A nanobody against a DUF3892 domain-containing protein

The surface covered by the nanobody took in a helix bearing methionine and glutamate, the end of a second helix, and neighbouring strands and loops studded with aspartate and lysine. It belonged to a DUF3892 domain-containing protein from Pasteurellaceae, and the sequence used may represent one domain of that protein. Every complex described here was modelled, and every binding outcome was a prediction from those models rather than a measurement.

Target sequence: MRTVKQLIREAMMEEEMNKPDIYIYKVKYDDNNAIARLKVKFTKPSLSKEFDLSRDLIVSMLNTGKLSIKTRIYKNGKWIDGDDVSLYGDKFITTDGNGKKTDNLGNLPKF

Starting nanobody: EVQLVESGGGVVQPGGSLRLSCAASGFDFKNYKMAWYRQAAGIERELIASIFGRNRTAYVDSVKGRFTISRDNSENTMYLQMNSLRAEDTGLYYCARRSSSPYRGDYWGQGTLVTVSS

Backbone model:
Amino acid sequence: MRTVKQLIREAMMEEEMNKPDIYIYKVKYDDNNAIARLKVKFTKPSLSKEFDLSRDLIVSMLNTGKLSIKTRIYKNGKWIDGDDVSLYGDKFITTDGNGKKTDNLGNLPKF
Amino acid sequence: EVQLVESGGGVVQPGGSLRLSCAASGFDFKNYKMAWYRQAAGIERELIASIFGRNRTAYVDSVKGRFTISRDNSENTMYLQMNSLRAEDTGLYYCARRSSSPYRGDYWGQGTLVTVSS
């Protein structure tokens, strides 16, 4: 049986490992229902102001395999972490780990 | 379909070394955090090491300096190099794909057994 102290250490280790480099807050779709632009914040050294980035830049970042990206959602008066963001087929931006040939960041607000 | 297959377990003397492998398929391996867990008899499964990217790693104190997690994204494979093994390292070792979403669980392999016998 693990002690309370051990559980706290494991939870702190978990939190550090789950912190992404980038949060995606909003998406803009083009006329073909593909993601065109994204509103993001960088998390390091501290949470940045919002930036507007192209789809192609996010795809390039994900293709490096070096940047962790999550969605972030506003719920019940506070911001909470959403899902991990990945690529399907090296080009479709998705939070669905078993993905389809389409962009899918769930129900993020649109702009 | 997500699949994770561990290998490389076996029987080793205290002070010895083993290298575990986790072959992954069915997902965009390079963009997921991966982890090793272990389960000793009568104890809950515990996280021991995690990795994102090539070198963003974390370890629990009991294995720091002795175990090294690594990955090869071109081969969709994660590794655990275990050195200076102790009797208390005996257990079933699981590869996991980590989810940080409150709405999704982790994916697990079948486990590979490591026995450190004095």

Residues were numbered sequentially along each chain, without an antibody numbering scheme. Each mutant was made from the best design so far, initially the starting nanobody, and compared with it.

Against the target, the S100K mutant was predicted to perform far worse than the starting design. In the binder's CDR3, S100 had rested against target N18 and formed hydrogen bonds with target K70 and D84. With lysine there, no reliable binding arrangement emerged. A long, positive side chain probably fitted poorly in a polar site that held a small hydroxyl group next to the target's own lysine.

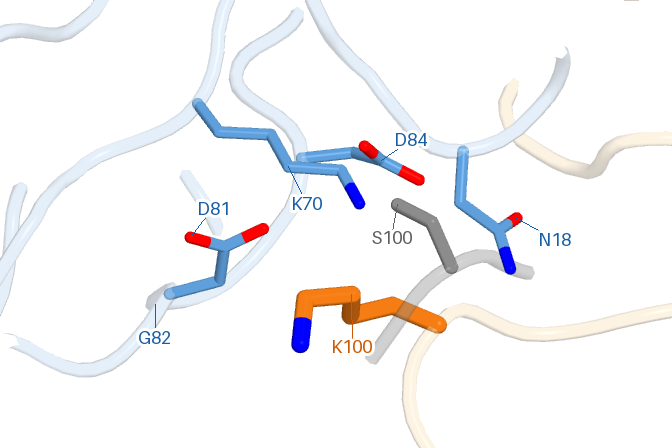
S100K is shown with target N18, K70, D81, G82 and D84, with the old side chain in gray, the new one in orange and the target residues in blue. The close-ups each come from a single predicted structure, whose polar contacts are dashed; the discussion ignores those that don't recur across predictions.

The K30N mutant was dropped, with far weaker predicted binding. K30, in CDR1, had lain against target N63 and G65 and made a salt bridge with target D90. The mutant could not be placed on the target with confidence, perhaps because asparagine offered neither the reach nor the charge of lysine.

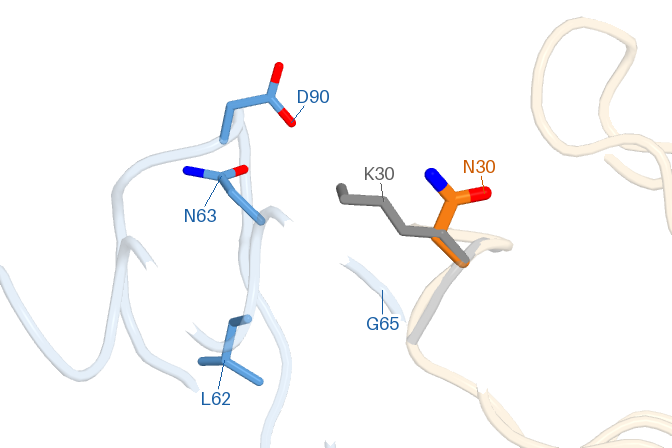
K30N is laid onto the earlier design's pose beside target L62, N63, G65 and D90.

Following P102T, predicted binding to the target was greatly reduced. This CDR3 proline had only grazed target D81 and G82, so its contacts did little to explain why the mutant lacked a convincing complex. Proline restricts the backbone, and it may have held the adjoining loop residues in position.

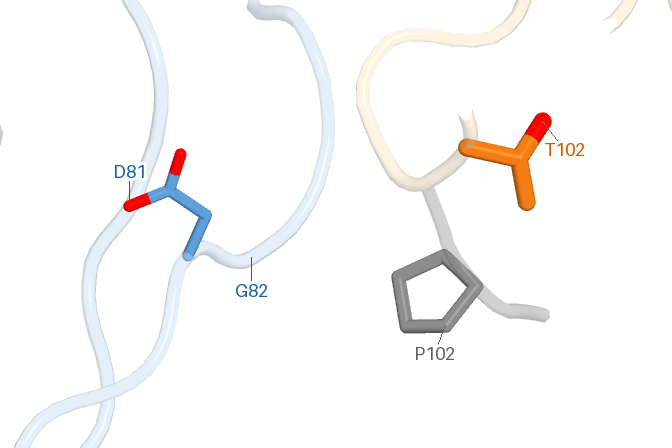
P102T is laid onto the earlier design's pose near target D81 and G82.

When F52L was introduced, the computed verdict was severe impairment of binding. F52, in CDR2, had covered target K66, L67 and S68, where a loop ran into a strand, and the leucine mutant had no dependable placement. Hydrophobicity alone appeared insufficient on this stretch, which probably suited the broad, flat face of a ring.

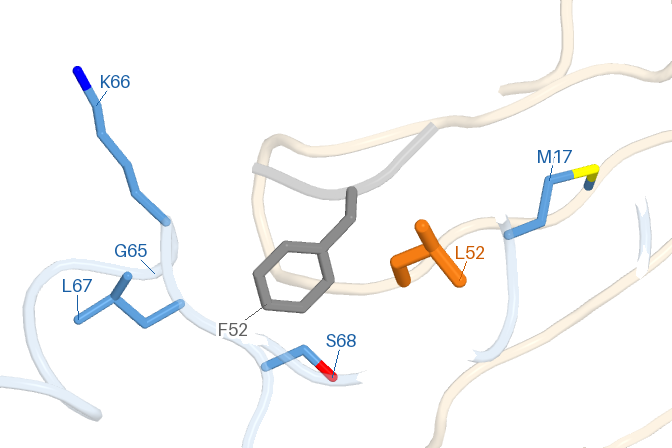
F52L is shown with target M17, G65, K66, L67 and S68.

The mutant combining N31I and R98W lost a great deal of predicted affinity. N31, in CDR1, had formed a hydrogen bond to the backbone of target L62 and nestled against L62 and S86. R98, in CDR3, had made a salt bridge with target E14. Both polar groups gave way to hydrophobic ones, and the complex became too uncertain to interpret. The loss could not be assigned to either mutation alone.

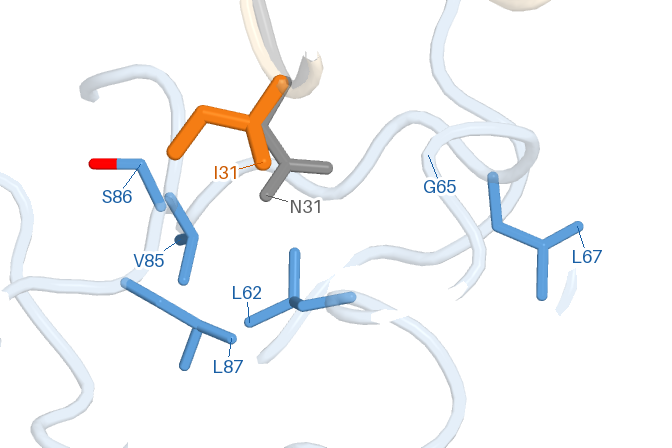
N31I is laid onto the earlier design's pose among target L62, G65, L67, V85, S86 and L87.

The Y59P mutant performed far worse in the predictions than the starting design. Y59, in CDR2, had made only glancing contact with target M13, yet its replacement left no credible docking. So small a contact did not account for the result, and a role for tyrosine in supporting the nanobody's own structure seemed more plausible.

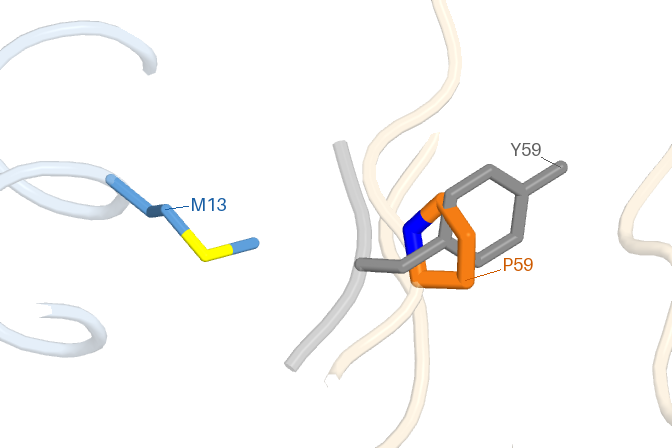
Y59P is shown beside target M13.

R97G was set aside because it was predicted to bind less well. The binder's R97, at the base of CDR3, had just brushed target G97 and N98, and glycine made no lasting contact. Elsewhere, binder D28 came to rest on target S86 as binder Y32 left it, and binder K33 lost its hydrogen bond to the backbone of target M17. These shifts suggested that a more flexible loop base had disturbed CDR1.

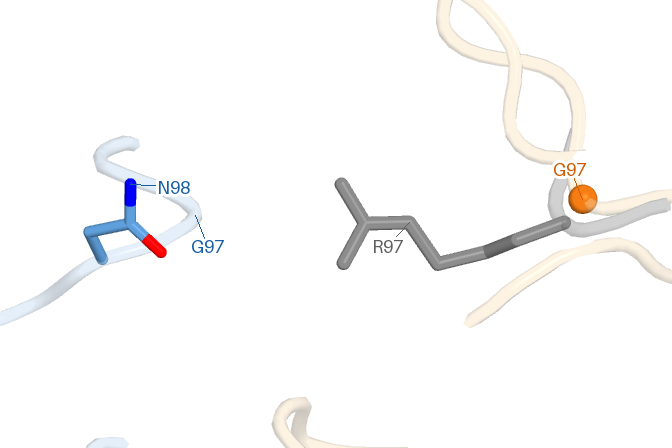
The binder's R97G is shown near target G97 and N98.

After N31L, modelled binding fell sharply. No trustworthy complex replaced the one in which binder N31 had touched target S86 and bonded to the backbone of target L62. Leucine is close to asparagine in size, but its side chain cannot form hydrogen bonds, so this single mutation pointed to the amide as the useful feature.

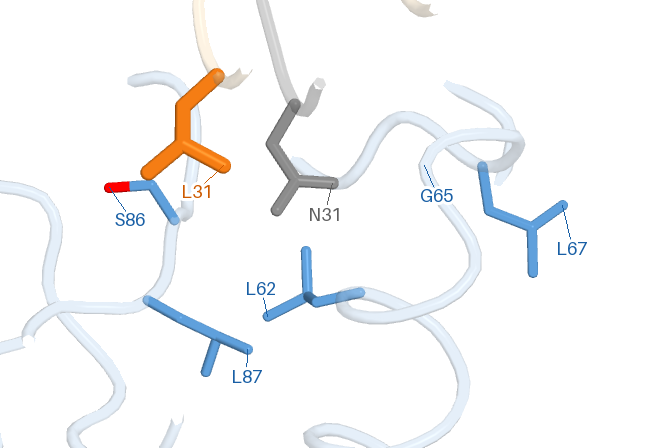
N31L is shown with target L62, G65, L67, S86 and L87.

With K33S and S100H introduced together, the prediction was a large impairment of binding. K33, in CDR1, had stretched along target M17 and N18 and bonded to the M17 backbone, while binder S100 had linked target K70 and D84. The mutant's position on the target was unresolved. Serine may have been too short at the first site, or histidine too bulky at the second, but the two effects were not separated.

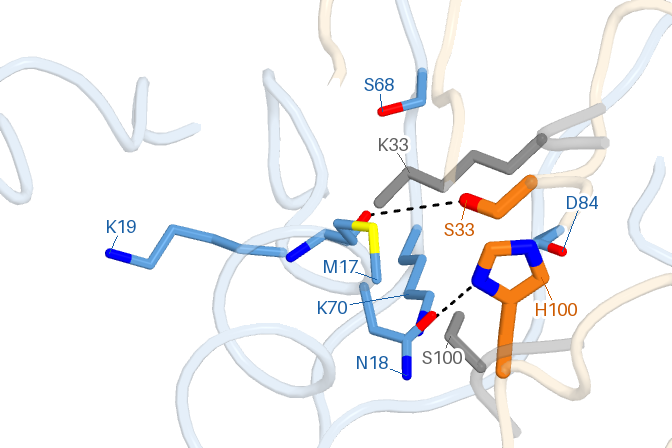
K33S and S100H are shown with target M17, N18, K19, S68, K70 and D84.

The mutant carrying N31Y and R56H gave up much of its predicted affinity. R56, in CDR2, had formed a salt bridge with target D21 and a hydrogen bond to the backbone of target K66. Histidine is shorter and mostly neutral, while tyrosine put a large ring where the N31 amide had met the backbone of target L62. Either change could have explained the lack of a well-defined complex.

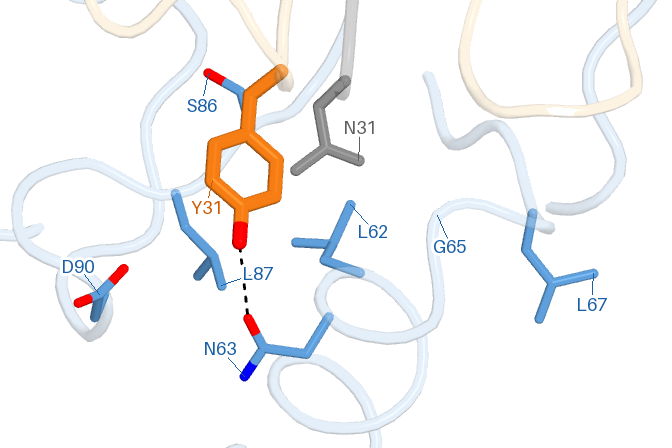
N31Y is shown with target L62, N63, G65, L67, S86, L87 and D90.

Against the target, Y32P was computed to fare far worse than the starting design. Y32, in CDR1, had leaned on target S86, and the mutant found no secure placement. Proline removed the aromatic ring and constrained the backbone between binder N31 and K33, so it may have displaced those contacts as well.

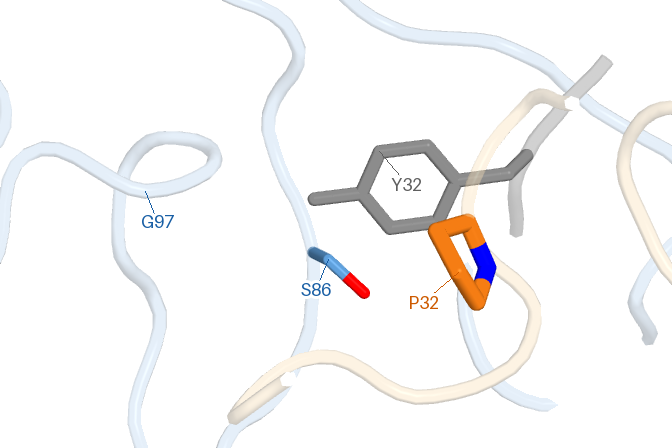
Y32P is shown near target S86 and G97.

The R56G mutant was discarded, its predicted binding being far poorer. Glycine left no side chain to reach target D21 or the backbone of target K66, and no persuasive complex was obtained. Although binder R56 had stood near the like charge of target K44, its favorable interactions appeared to outweigh that cost.

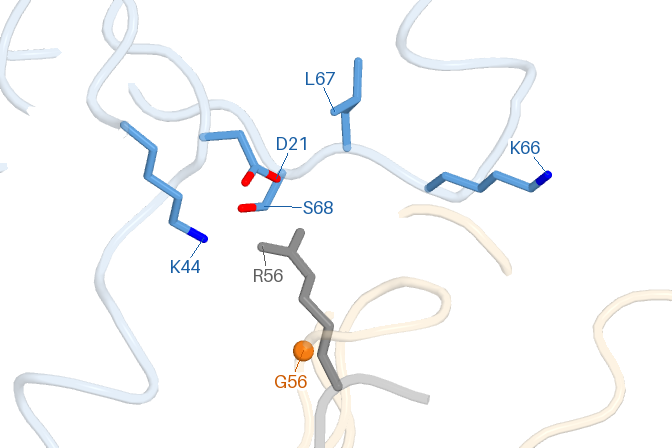
R56G is shown with target D21, K44, K66, L67 and S68.

Following Y59V, expected binding was again heavily reduced. The mutant's docking was uncertain, and the original light touch on target M13 offered little explanation. Valine is usually comfortable in a strand, so backbone disruption by proline was unlikely to be the whole story at this position. Both replacements had removed the tyrosine ring, which may have braced CDR2.

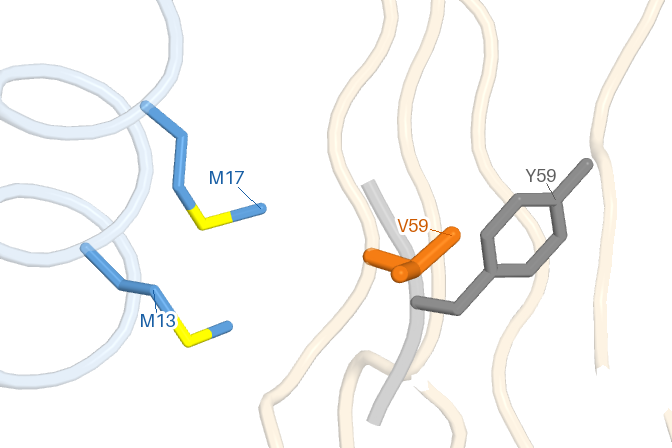
Y59V is shown near target M13 and M17.

When R54P was introduced, the predicted verdict was a large improvement in binding. R54, in CDR2, had held a positive charge close to target K66, whereas proline made no persistent contact with the target. Binder Y32 gained packing against target D84, binder F52 extended onto target G65, and binder K33 bonded to the backbone of target K19. Binder A58 lost touch with target M17, and binder R98 lost its salt bridge to target E14. Relief of charge repulsion was a likely cause, although proline may also have set a favorable turn. This mutant became the best design so far, and R54P was carried forward.

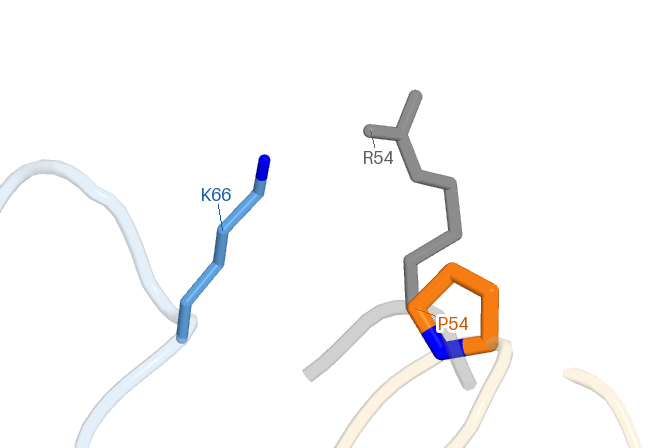
R54P is shown beside target K66.

The A58M mutant, built on that design, gained predicted affinity. At this CDR2 position alanine had reached only target M13, while methionine lay along target E10, M13 and M17, on successive turns of the helix. A longer, flexible, nonpolar side chain probably covered the exposed methionines more fully. The best design so far now carried R54P and A58M.

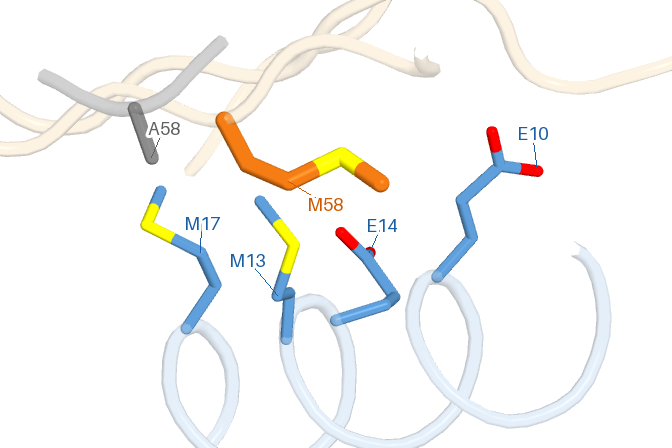
A58M is shown with target E10, M13, E14 and M17.

The K33R mutant was predicted to perform worse than the best design so far and was not retained. In this background binder K33 made a salt bridge with target E14, touched target M17 and formed a hydrogen bond with target N18. Arginine preserved all of these, so the local contacts did not explain the decline. Binder R104 lost its packing against target D83, which hinted at an indirect effect on CDR3.

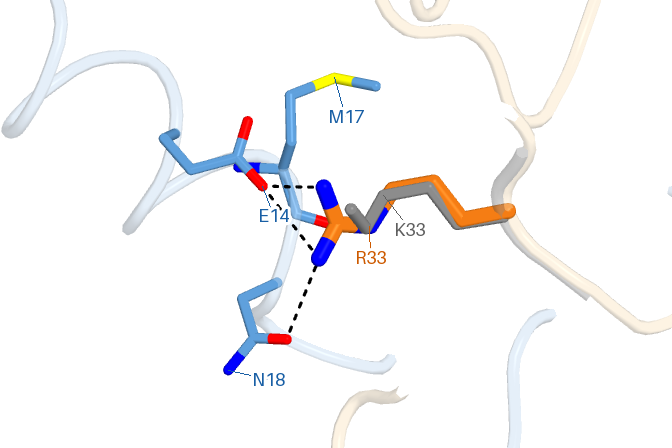
K33R is shown with target E14, M17 and N18.

The mutant pairing S50K with R56M was rejected for far weaker modelled binding. In CDR2, S50 had formed a hydrogen bond with target E14, and lysine instead lay against target M17 and bonded to target N18. Methionine at binder position 56 gave up the salt bridge with target D21 and only skimmed target M17 and K44. Binder S100 also lost its packing against target N18. The missing salt bridge was consistent with the R56G result, but the share due to S50K remained unknown.

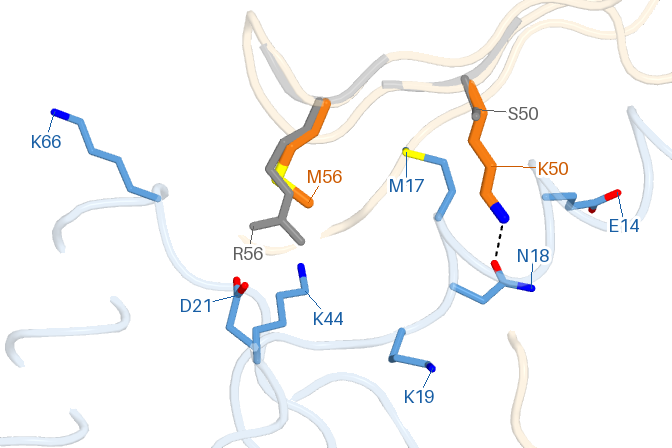
S50K and R56M are shown with target E14, M17, N18, K19, D21, K44 and K66.

After F52S, predicted binding dropped steeply. The binder's ring had still been lying across target K66, L67 and S68, and with serine no reliable complex remained. A small polar residue and, earlier, an aliphatic one had both fared badly here, strengthening the inference that this patch favored an aromatic surface.

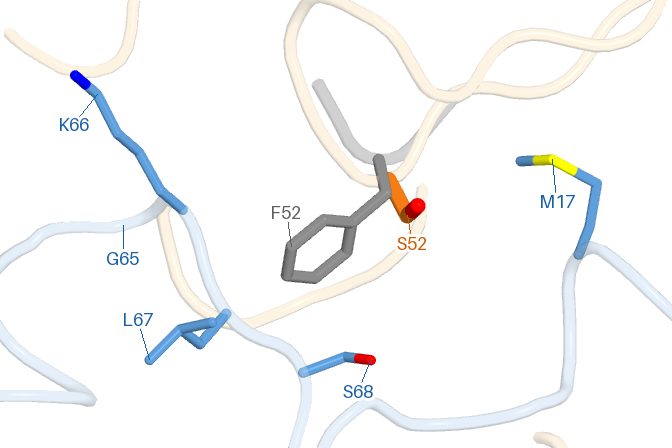
F52S is shown with target M17, G65, K66, L67 and S68.

When D28N and K33R were introduced together, the computed verdict was improved binding, and both were kept. D28, in CDR1, had touched target L87 while placing its negative charge near target D90. Neutral asparagine removed that opposition and formed a hydrogen bond to the L87 backbone. Binder R33 stayed against target M17 and bonded to its backbone, but gave up lysine's interactions with target E14 and N18 and approached the like charge of target K70. Binder N31 lost its packing against target L62. Since K33R alone had been unfavorable in the same background, D28N was the likelier source of the gain, although it was never tested alone and the two may have cooperated.

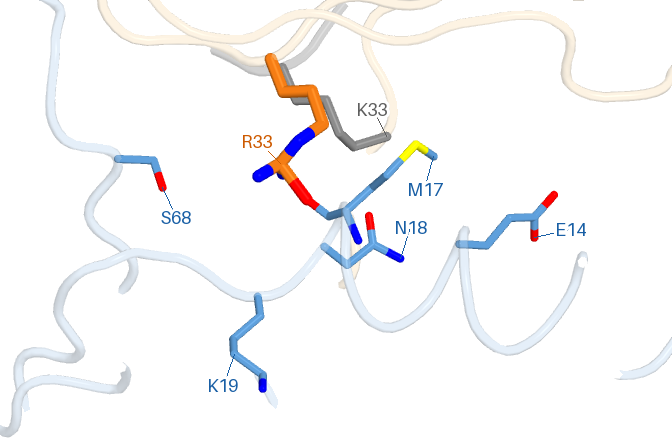
K33R is shown with target E14, M17, N18, K19 and S68.

The best design overall carried D28N, K33R, R54P and A58M. It was predicted to bind far better than the starting nanobody, and its interface was modelled with confidence.

Final nanobody: EVQLVESGGGVVQPGGSLRLSCAASGFNFKNYRMAWYRQAAGIERELIASIFGPNRTMYVDSVKGRFTISRDNSENTMYLQMNSLRAEDTGLYYCARRSSSPYRGDYWGQGTLVTVSS

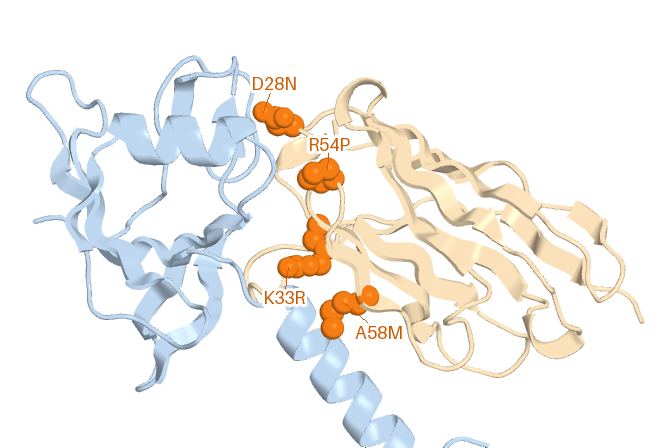
The whole final complex is shown with the target in pale blue, the binder in pale orange and the side chains that differ from the start as orange spheres.

Taken together, the predictions favored a binder that met exposed target backbone with polar groups. In CDR1, this meant neutral amides at 28 and 31, facing the backbone around target L62 and L87, a long lysine at 30 against target N63 and G65, and tyrosine at 32 over target D84 and S86. A long basic residue at 33 lay against target M17, with arginine favored only in company with D28N. In CDR2, the preferred arrangement was an aromatic ring at 52 across target K66 to S68, proline over arginine at 54, arginine at 56 paired with target D21, and methionine at 58 against the helix near target M17. In CDR3, a small serine at 100 suited the site beside target K70. Further salt bridges in the final model joined binder D61, R97 and R104 to target R9, D96 and D83, respectively.

The predictions argued against a positive charge at binder position 54 and, less directly, a negative one at 28. They also disfavored hydrophobic replacements at 31, large side chains at 100, and removal of the ring at 52 or the arginine at 56. Binder Y59, R97 and P102 were best left in place, since replacing them lowered predicted binding even when they had scarcely reached the target.